Researcher: The target is a putative pre-16S rRNA nuclease from Desulfurobacteriaceae: MKRVMALDVGFKKIGIAVSDPLLLTANPHSIIYRKSNKETFSKLLELIEKLDVGKIIIGIPISSEGKETKMAEKIKKFALKLDSFLKERGKKIEIVFIDESYSSLEAKELCRFLGKTEKEEIDDIAAALMLKEWLKVSTMY

The starting binder is an antibody Fv: VH: QVQLVQSGAEVKKPGASVKVSCKASGYTSSSYIIHWVRQAPGQGLEWMGYIRISDGKTKYNEKFKGKATMTSDTSASTAYMELSSLRSDDTAVYYCARANVRRVLTLDYWGQGTTVTVSS VL: DIVMTQSPSTLSASVGDRVTITCKASQSIAILLAWYQQKPGKAPKLLISDITRLQSGVPSRFSGSGSGTEFTLTISSLQPDDFATYFCQQSLSDSWTFGQGTKLEIK

The two are predicted to dock like this:
């Protein structure tokens, strides 16, 4: 089976997590520091091909606050541009959106438990927690 | 099975207010995002906004700011929508609907609707 | 707001007919389009998400297609249960909008 990749998309960084091929585990993988969309999408394409990814899940914040509303719009636009980029290169990768707010809080709590600073190197952990939750809901069916 | 059960029909006079409830049941997840959608008689669907039941965070369609107030009761798994200063053109069926937990940008379960009639 | 325009507003058809309903967006919404079915006196029911993805339990005679700004819902062979009003909906913007609806009536 193809792996599932999760993205925690920020203004400057993208946290990446991937599943195993049997869709049983969610693993932090890496963090991409964003540059141009072309460079960023090319790095994602390399991972998608190397890891045989078939689905991408992307977290969006659900909030009434203006800052989070604007972030949700930017994440949607990023994902749709990524979709176009992949389709132009013959990749049939399904992109789905999920509520990120739950996993972001859990990631901060996990970092606190492990003694890590809350802001450092948690983007891939946040992505992994989103992926873990998504896989759990999927197997409940 | 997830079910959304709404409160019963209401008949109100202009200037009054009404509070519609939407209770989620048959689901053990702690997080519901409930959207409100209205349908005036013979008309289409109009998105009003949403609330996340777990923390009460909301987003309103600008058209309904000042008219609608969304609240939640986390322990009762219930969303509420209050309409204030009712006018005859607020007469409609008001639906609640759940955001799909795996595809948050779609509405997979809908309540039965609550008819609000505003007449003198 | 992103305006969603459906055509036709009303469509008369017979059991067994193939029908197509069109939805146009005032700007690109990429893949963020859903279709809903509503029968008289009932709540809407989700049929299709992301242009083409059938919701669980939706008959395979329903299909969606399109991209960007123009989308179609197709019913390959109408059944009596399919006479209803159909709405498209965009979720790209943070203010969601529905099309005005297409009423599918028995001829």
């Amino acid at each position: 089976m193809k792996r599932v990749m999760a993205l925690d998309v920020g203004f400057k960084k993208i946290g990446i997590a991937v599943s195993d091929p049997l869709l049983l585990t969610a693993n932090p993988h890496s963090i991409i520091y964003r540059k141009s969309n072309k460079e960023t999408f090319s790095k994602l394409l390399e991972l998608i091909e190397k890891l045989d990814v078939g689905k991408i899940i992307i977290g969006i914040p659900i909030s009434s606050e203006g800052k989070e509303t604007k972030m949700a719009e930017k994440i949607k636009k990023f994902a749709l541009k990524l979709d176009s980029f992949l389709k132009e290169r013959g990749k049939k990768i399904e992109i789905v959106f999920i509520d990120e707010s739950y996993s972001s809080l859990e990631a901060k709590e996990l970092c606190r438990f492990l003694g890590k600073t809350e802001k450092e190197e948690i983007d891939d952990i946040a992505a992994a927690l989103m992926l873990k939750e998504w896989l759990k809901v999927s197997t409940m069916y | 099975q997830v079910q959304l059960v709404q409160s019963g029909a209401e008949v109100k006079k202009p200037g009054a207010s009404v509070k519609v409830s939407c209770k989620a049941s048959g689901y053990t997840s702690s997080s519901y995002i409930i959207h409100w959608v209205r349908q005036a008689p013979g008309q289409g669907l109009e998105w009003m906004g949403y609330i996340r039941i777990s923390d009460g965070k909301t987003k309103y369609n600008e058209k309904f700011k000042g008219k609608a107030t969304m609240t939640s009761d986390t322990s009762a798994s219930t969303a509420y929508m209050e309409l204030s200063s009712l006018r005859s053109d607020d007469t409609a069926v008001y639906y609640c609907a759940r955001a799909n937990v795996r595809r948050v940008l779609t509405l997979d379960y809908w309540g039965q609707g609550t008819t609000v009639t505003v007449s003198s | 707001d992103i305006v969603m325009t459906q055509s036709p507003s009303t469509l008369s058809a017979s059991v067994g007919d193939r029908v197509t309903i069109t939805c146009k967006a005032s700007q690109s919404i990429a893949i963020l389009l859903a279709w809903y079915q509503q029968k008289p006196g009932k709540a809407p029911k989700l049929l299709i998400s992301d242009i083409t993805r059938l919701q669980s339990g939706v008959p395979s005679r329903f299909s969606g297609s399109g991209s960007g700004t123009e989308f179609t819902l197709t019913i390959s062979s109408l059944q009596p249960d399919d006479f209803a009003t159909y709405f498209c909906q965009q979720s790209l913007s943070d203010s969601w909008t529905f099309g005005q609806g297409t009423k599918l009536e028995i001829k």

How does it sit?

Modeller: All structures and outcomes here come from computation, not experiment. Binder residues are marked HC or LC for heavy or light chain, unmarked residues are the target's, and numbering is sequential along each chain.

HC V104 and HC L105 cover a hydrophobic patch around I60 and F97, with HC V104 pairing backbone to backbone with F97. LC residues 30 to 32 gather around L80, while the backbones of LC S91 and LC L92 hydrogen-bond to K76. HC R52 forms a salt bridge with D99, and both HC R103 and LC R53 form one with E94.

Researcher: Would HC L105V change how the antibody binds?

Modeller: Yes, it is predicted to bind far more weakly. The leucine rests against I60, K76 and F97, whereas the mutant has no reliable placement. Valine is shorter and branches nearer the backbone, so it probably cannot fill that space.

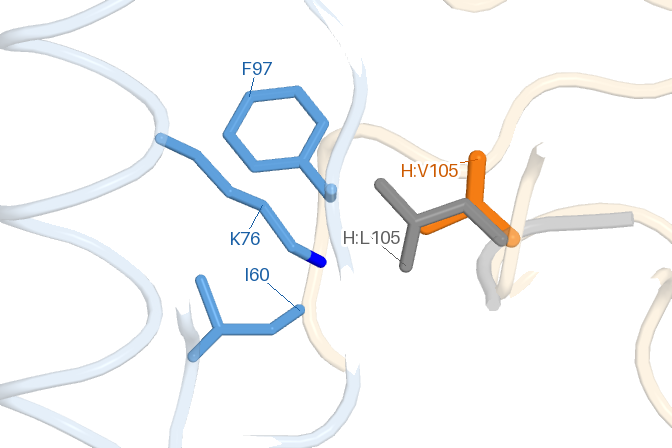
HC L105V near target I60, K76 and F97, with the old side chain gray, the new one orange and target residues blue. The close-ups each come from a single predicted structure, whose polar contacts are dashed; the description keeps to bonds found in a majority of the models.

Researcher: Is it correct to say that LC S91G outperforms the starting design?

Modeller: No, it is predicted to do far worse. The serine's backbone bonds to K76, and with glycine no convincing complex emerges. Glycine could make the same bond, so the cause may be extra flexibility in the loop.

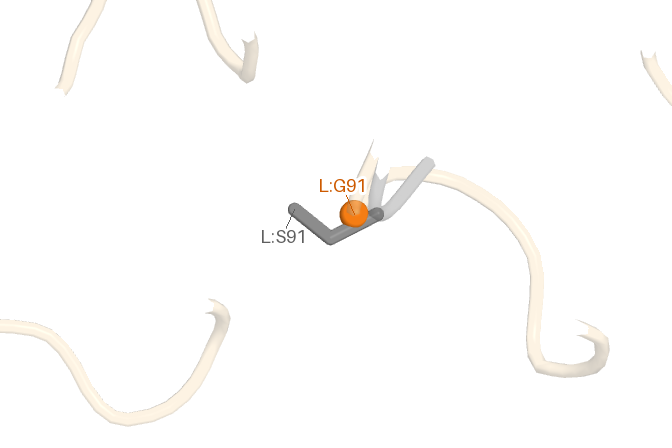
LC S91G laid onto the earlier pose, with no target residue close enough to draw.

Researcher: Estimate whether HC T28G, HC S31K and HC R102Q together improve, impair or maintain binding.

Modeller: They are expected to improve it, and all three carry forward. HC R102 lies against W134, V137 and S138; glutamine stays there and adds hydrogen bonds with W134 and S138. HC residue 28 has no lasting contact either way, HC residue 31 shifts from grazing D99 to grazing Y102, and HC T58 loses its bonds to S64. The glutamine's bonds are a plausible explanation, but no mutation is isolated.

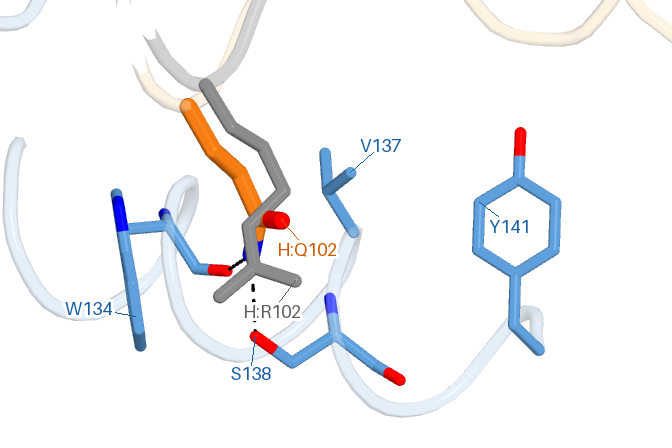
HC R102Q beside target W134, V137, S138 and Y141.

Researcher: Does the LC S93W mutant bind less or more avidly than the best design so far?

Modeller: Far less avidly, by prediction. The serine only brushes K76, yet tryptophan leaves the antibody without a dependable pose. Its large ring may crowd the neighbouring loop residues that hold K76.

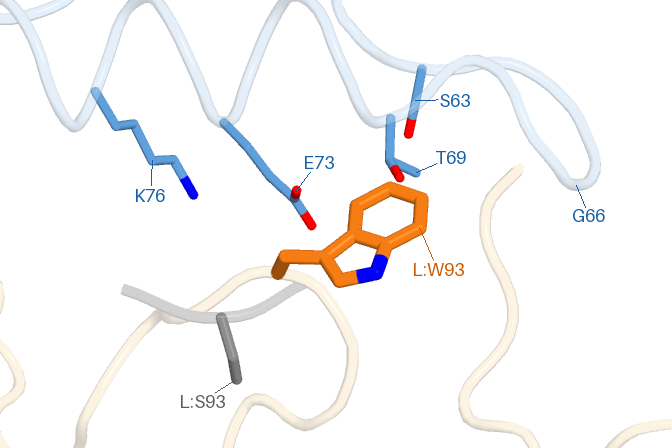
LC S93W laid onto the earlier pose, near target T69, E73 and K76.

Researcher: Consider LC I31F. Does it raise, lower or preserve binding?

Modeller: It raises predicted binding and is kept. Isoleucine reaches only L80, while phenylalanine also meets D83 and F97, suggesting that the ring covers more of the hydrophobic patch. Elsewhere, HC Y27 gains a hydrogen bond to K136, HC T58 regains one to S64, and HC K59 settles against S64.

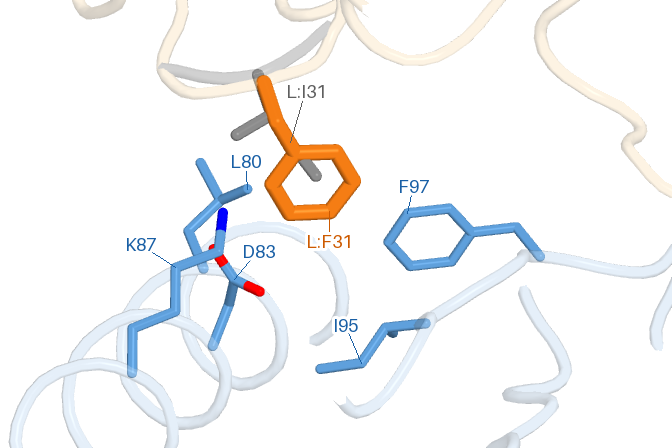
LC I31F among target L80, D83, I95 and F97.

Researcher: Would the HC R52I mutant bind any differently from the best design so far?

Modeller: Yes, more weakly in the model. Arginine pairs with D99 and hydrogen-bonds to S101. Isoleucine leans on I62 and S63 instead, and HC T58 and HC K59 lose contacts with S64. The new packing apparently cannot replace a positive charge facing the aspartate.

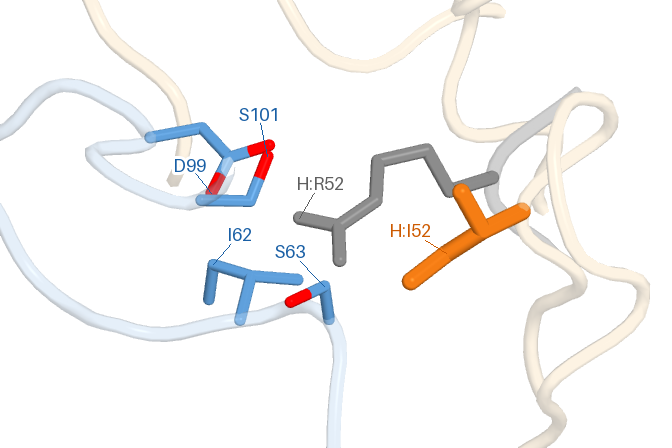
HC R52I with target I62, S63, D99 and S101.

Researcher: Is it fair to say that LC R53K outperforms the best design so far?

Modeller: No, predicted performance is on par, so it is not adopted. Arginine bridges to E94 but also sits near the positive K55. Lysine simply rests against E94, so losing an attraction may be offset by losing a repulsion.

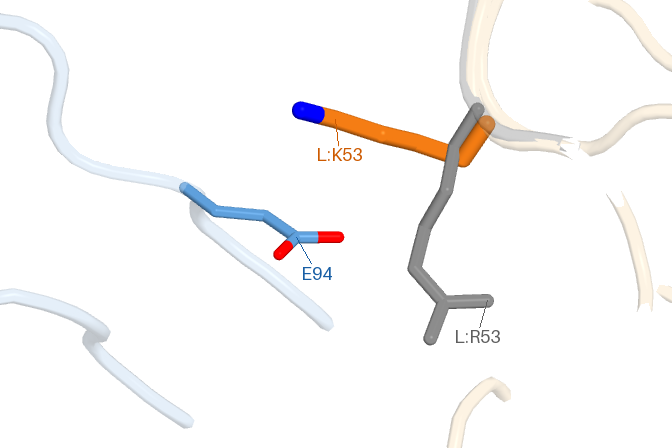
LC R53K beside target E94.

Researcher: Estimate the combined effect of HC R103H, LC S91E and LC L92W.

Modeller: They are expected to impair binding. The histidine keeps contact with V96 and avoids the repulsion from K55, but gives up the E94 salt bridge. Both LC positions retain their backbone bonds to K76, and the tryptophan adds packing against K76, K77 and L80, while HC L105 leaves I60. The losses may outweigh the gains, though no single mutation can be blamed.

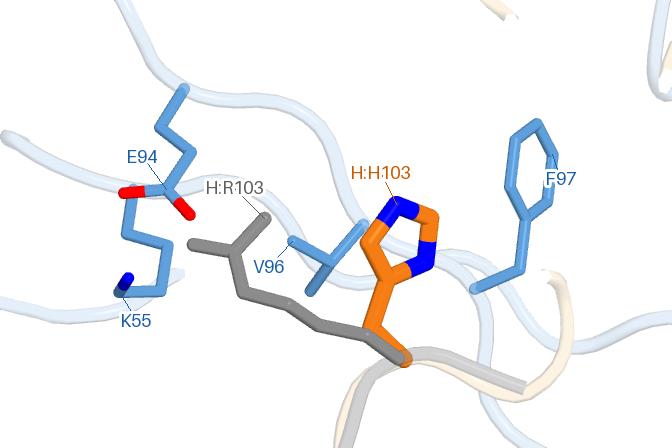
HC R103H with target K55, E94, V96 and F97.

Researcher: Does LC R53T make binding less or more avid?

Modeller: More avid, according to the prediction, and it joins the best design so far. Threonine replaces the E94 salt bridge with a hydrogen bond and removes a positive charge near K55; elsewhere, HC K59 leaves S64. With HC R103 already pairing with E94, a small neutral partner may suit this spot better than arginine or lysine.

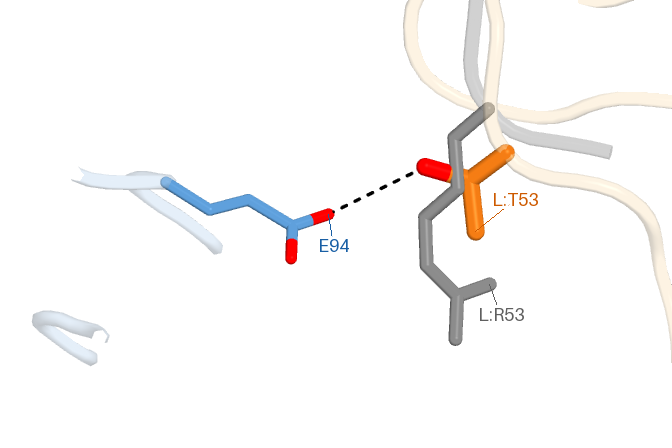
LC R53T beside target E94.

Researcher: Consider HC Y32A, LC A30G and LC S93L together. Do they raise, lower or preserve binding?

Modeller: They preserve modelled binding and are not retained. HC residue 32 has no stable contact in either form, glycine mostly loses the alanine's contact with L80, and leucine skims K76 as serine does. LC L32 gains packing against K76, and HC Y27 trades its K136 hydrogen bond for contact with V137, so small changes may cancel.

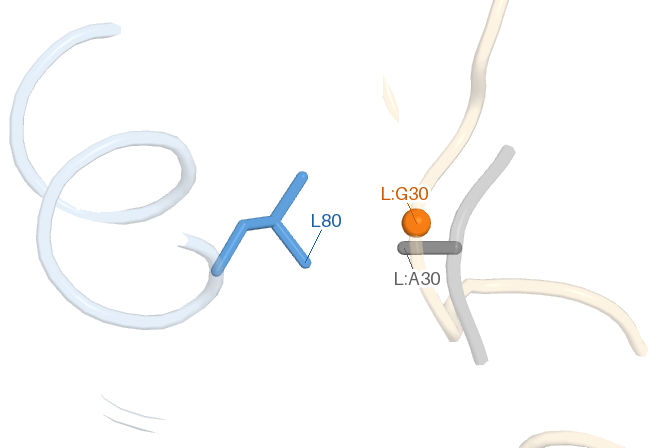
LC A30G beside target L80.

Researcher: Would HC Y32A alone make any difference?

Modeller: Essentially none is predicted, so the tyrosine stays. Neither side chain steadily engages the target, which probably explains the tolerance. HC Y27 makes the same trade, and HC Y50 gains contact with S63 and a hydrogen bond to the I62 backbone.

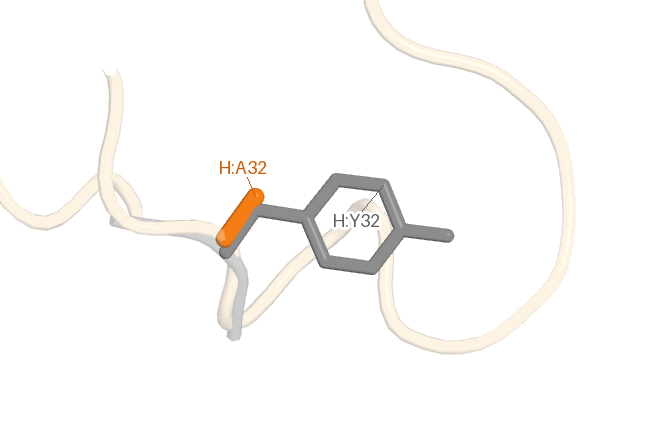
HC Y32A, with no target residue close enough to draw.

Researcher: Does a mutant with LC A30T, LC S93L and LC D94S outperform the best design so far?

Modeller: No, it is predicted to underperform. Threonine touches L80 as alanine does, and LC residue 93 still only grazes K76, but serine loses the aspartate's contact with T69. That loss may matter, although the three effects cannot be separated.

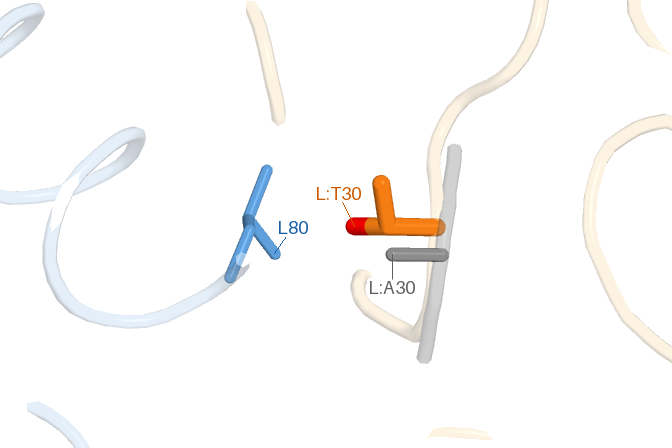
LC A30T beside target L80.

Researcher: What is your estimate for HC I33L, HC K57S and LC S93L together?

Modeller: They are expected to impair binding greatly. HC I33 touches I62 and D99, whereas leucine keeps only I62. HC K57 has a salt bridge with E68 in the best design so far, but serine merely brushes S63. LC residue 93 remains marginal. HC Y27 and LC T53 also lose their bonds to K136 and E94, and HC R103 leaves V96, suggesting that the combination disturbs the wider interface.

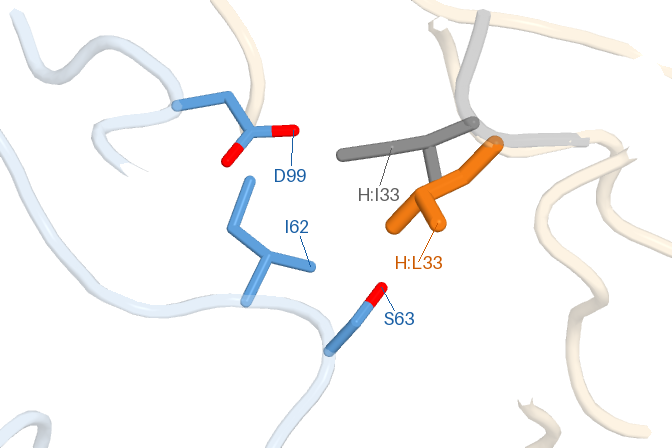
HC I33L with target I62, S63 and D99.

Researcher: With HC R52S, HC V101M and LC S93D, is binding less or more avid?

Modeller: Less avid, as computed. Serine loses the D99 salt bridge, and methionine keeps the valine's contact with Y102 but not V137. The new aspartate, like the serine it replaces, hardly reaches K76. HC Y27 loses its K136 bond, and HC K31 its packing against Y102. The result fits a need for HC R52 without isolating it.

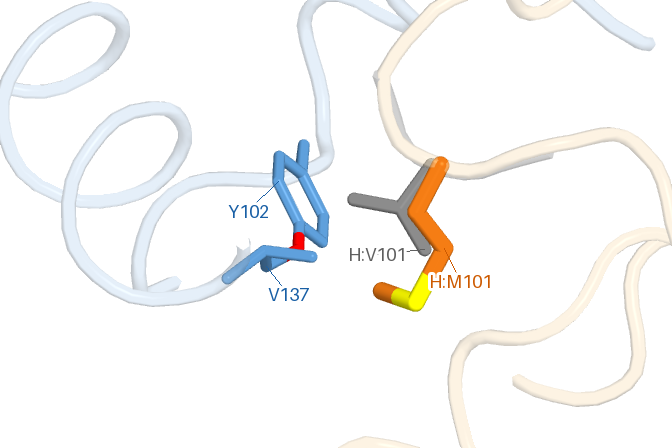
HC V101M with target Y102 and V137.

Researcher: Consider HC K31Y, HC R52Q and HC V101M. What happens to binding?

Modeller: Predicted binding falls sharply. Tyrosine lies against Y102 as lysine does, glutamine exchanges the D99 salt bridge for hydrogen bonds to S63 and S101, and methionine again misses V137. Neutral bonds may be a poor substitute for the charge pair, but the contacts do not explain why this drop exceeds the previous one.

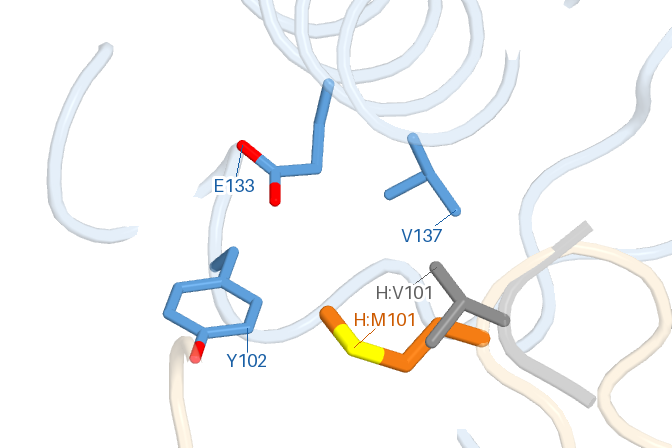
HC V101M with target Y102, E133 and V137.

Researcher: Which design is best overall?

Modeller: The one carrying HC T28G, HC S31K, HC R102Q, LC I31F and LC R53T. It is predicted to bind far better than the start, with a confidently modelled interface: VH: QVQLVQSGAEVKKPGASVKVSCKASGYGSSKYIIHWVRQAPGQGLEWMGYIRISDGKTKYNEKFKGKATMTSDTSASTAYMELSSLRSDDTAVYYCARANVQRVLTLDYWGQGTTVTVSS VL: DIVMTQSPSTLSASVGDRVTITCKASQSIAFLLAWYQQKPGKAPKLLISDITTLQSGVPSRFSGSGSGTEFTLTISSLQPDDFATYFCQQSLSDSWTFGQGTKLEIK

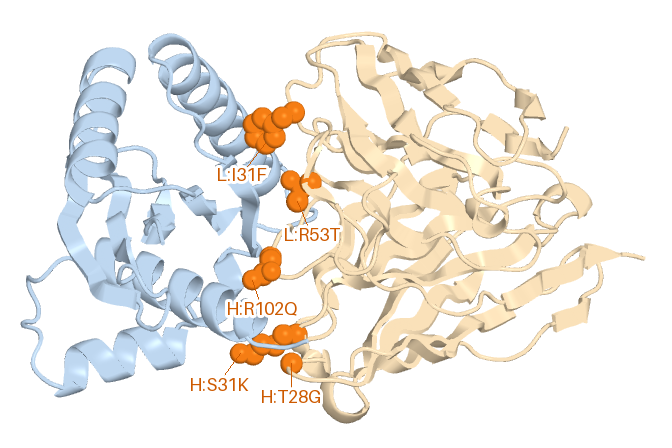
The final complex, with the target pale blue, the binder pale orange and side chains that differ from the start as orange spheres.

Researcher: What does this target want from a binder?

Modeller: The predictions favor hydrophobic cover around F97 and L80, from HC V104, a full-length leucine at HC 105 and an aromatic ring at LC 31, with backbone bonds from LC 91 and LC 92 holding K76. Around that core, they favor arginine at HC 52 facing D99 and a small neutral hydrogen-bond donor at LC 53 facing E94.

Combined mutants give less direct support for glutamine at HC 102 against W134 and S138, positive charges at HC 57 and HC 103 facing E68 and E94, and keeping HC I33, HC V101 and LC D94. The predictions argue against valine at HC 105, glycine at LC 91, tryptophan at LC 93 and removing the charge at HC 52.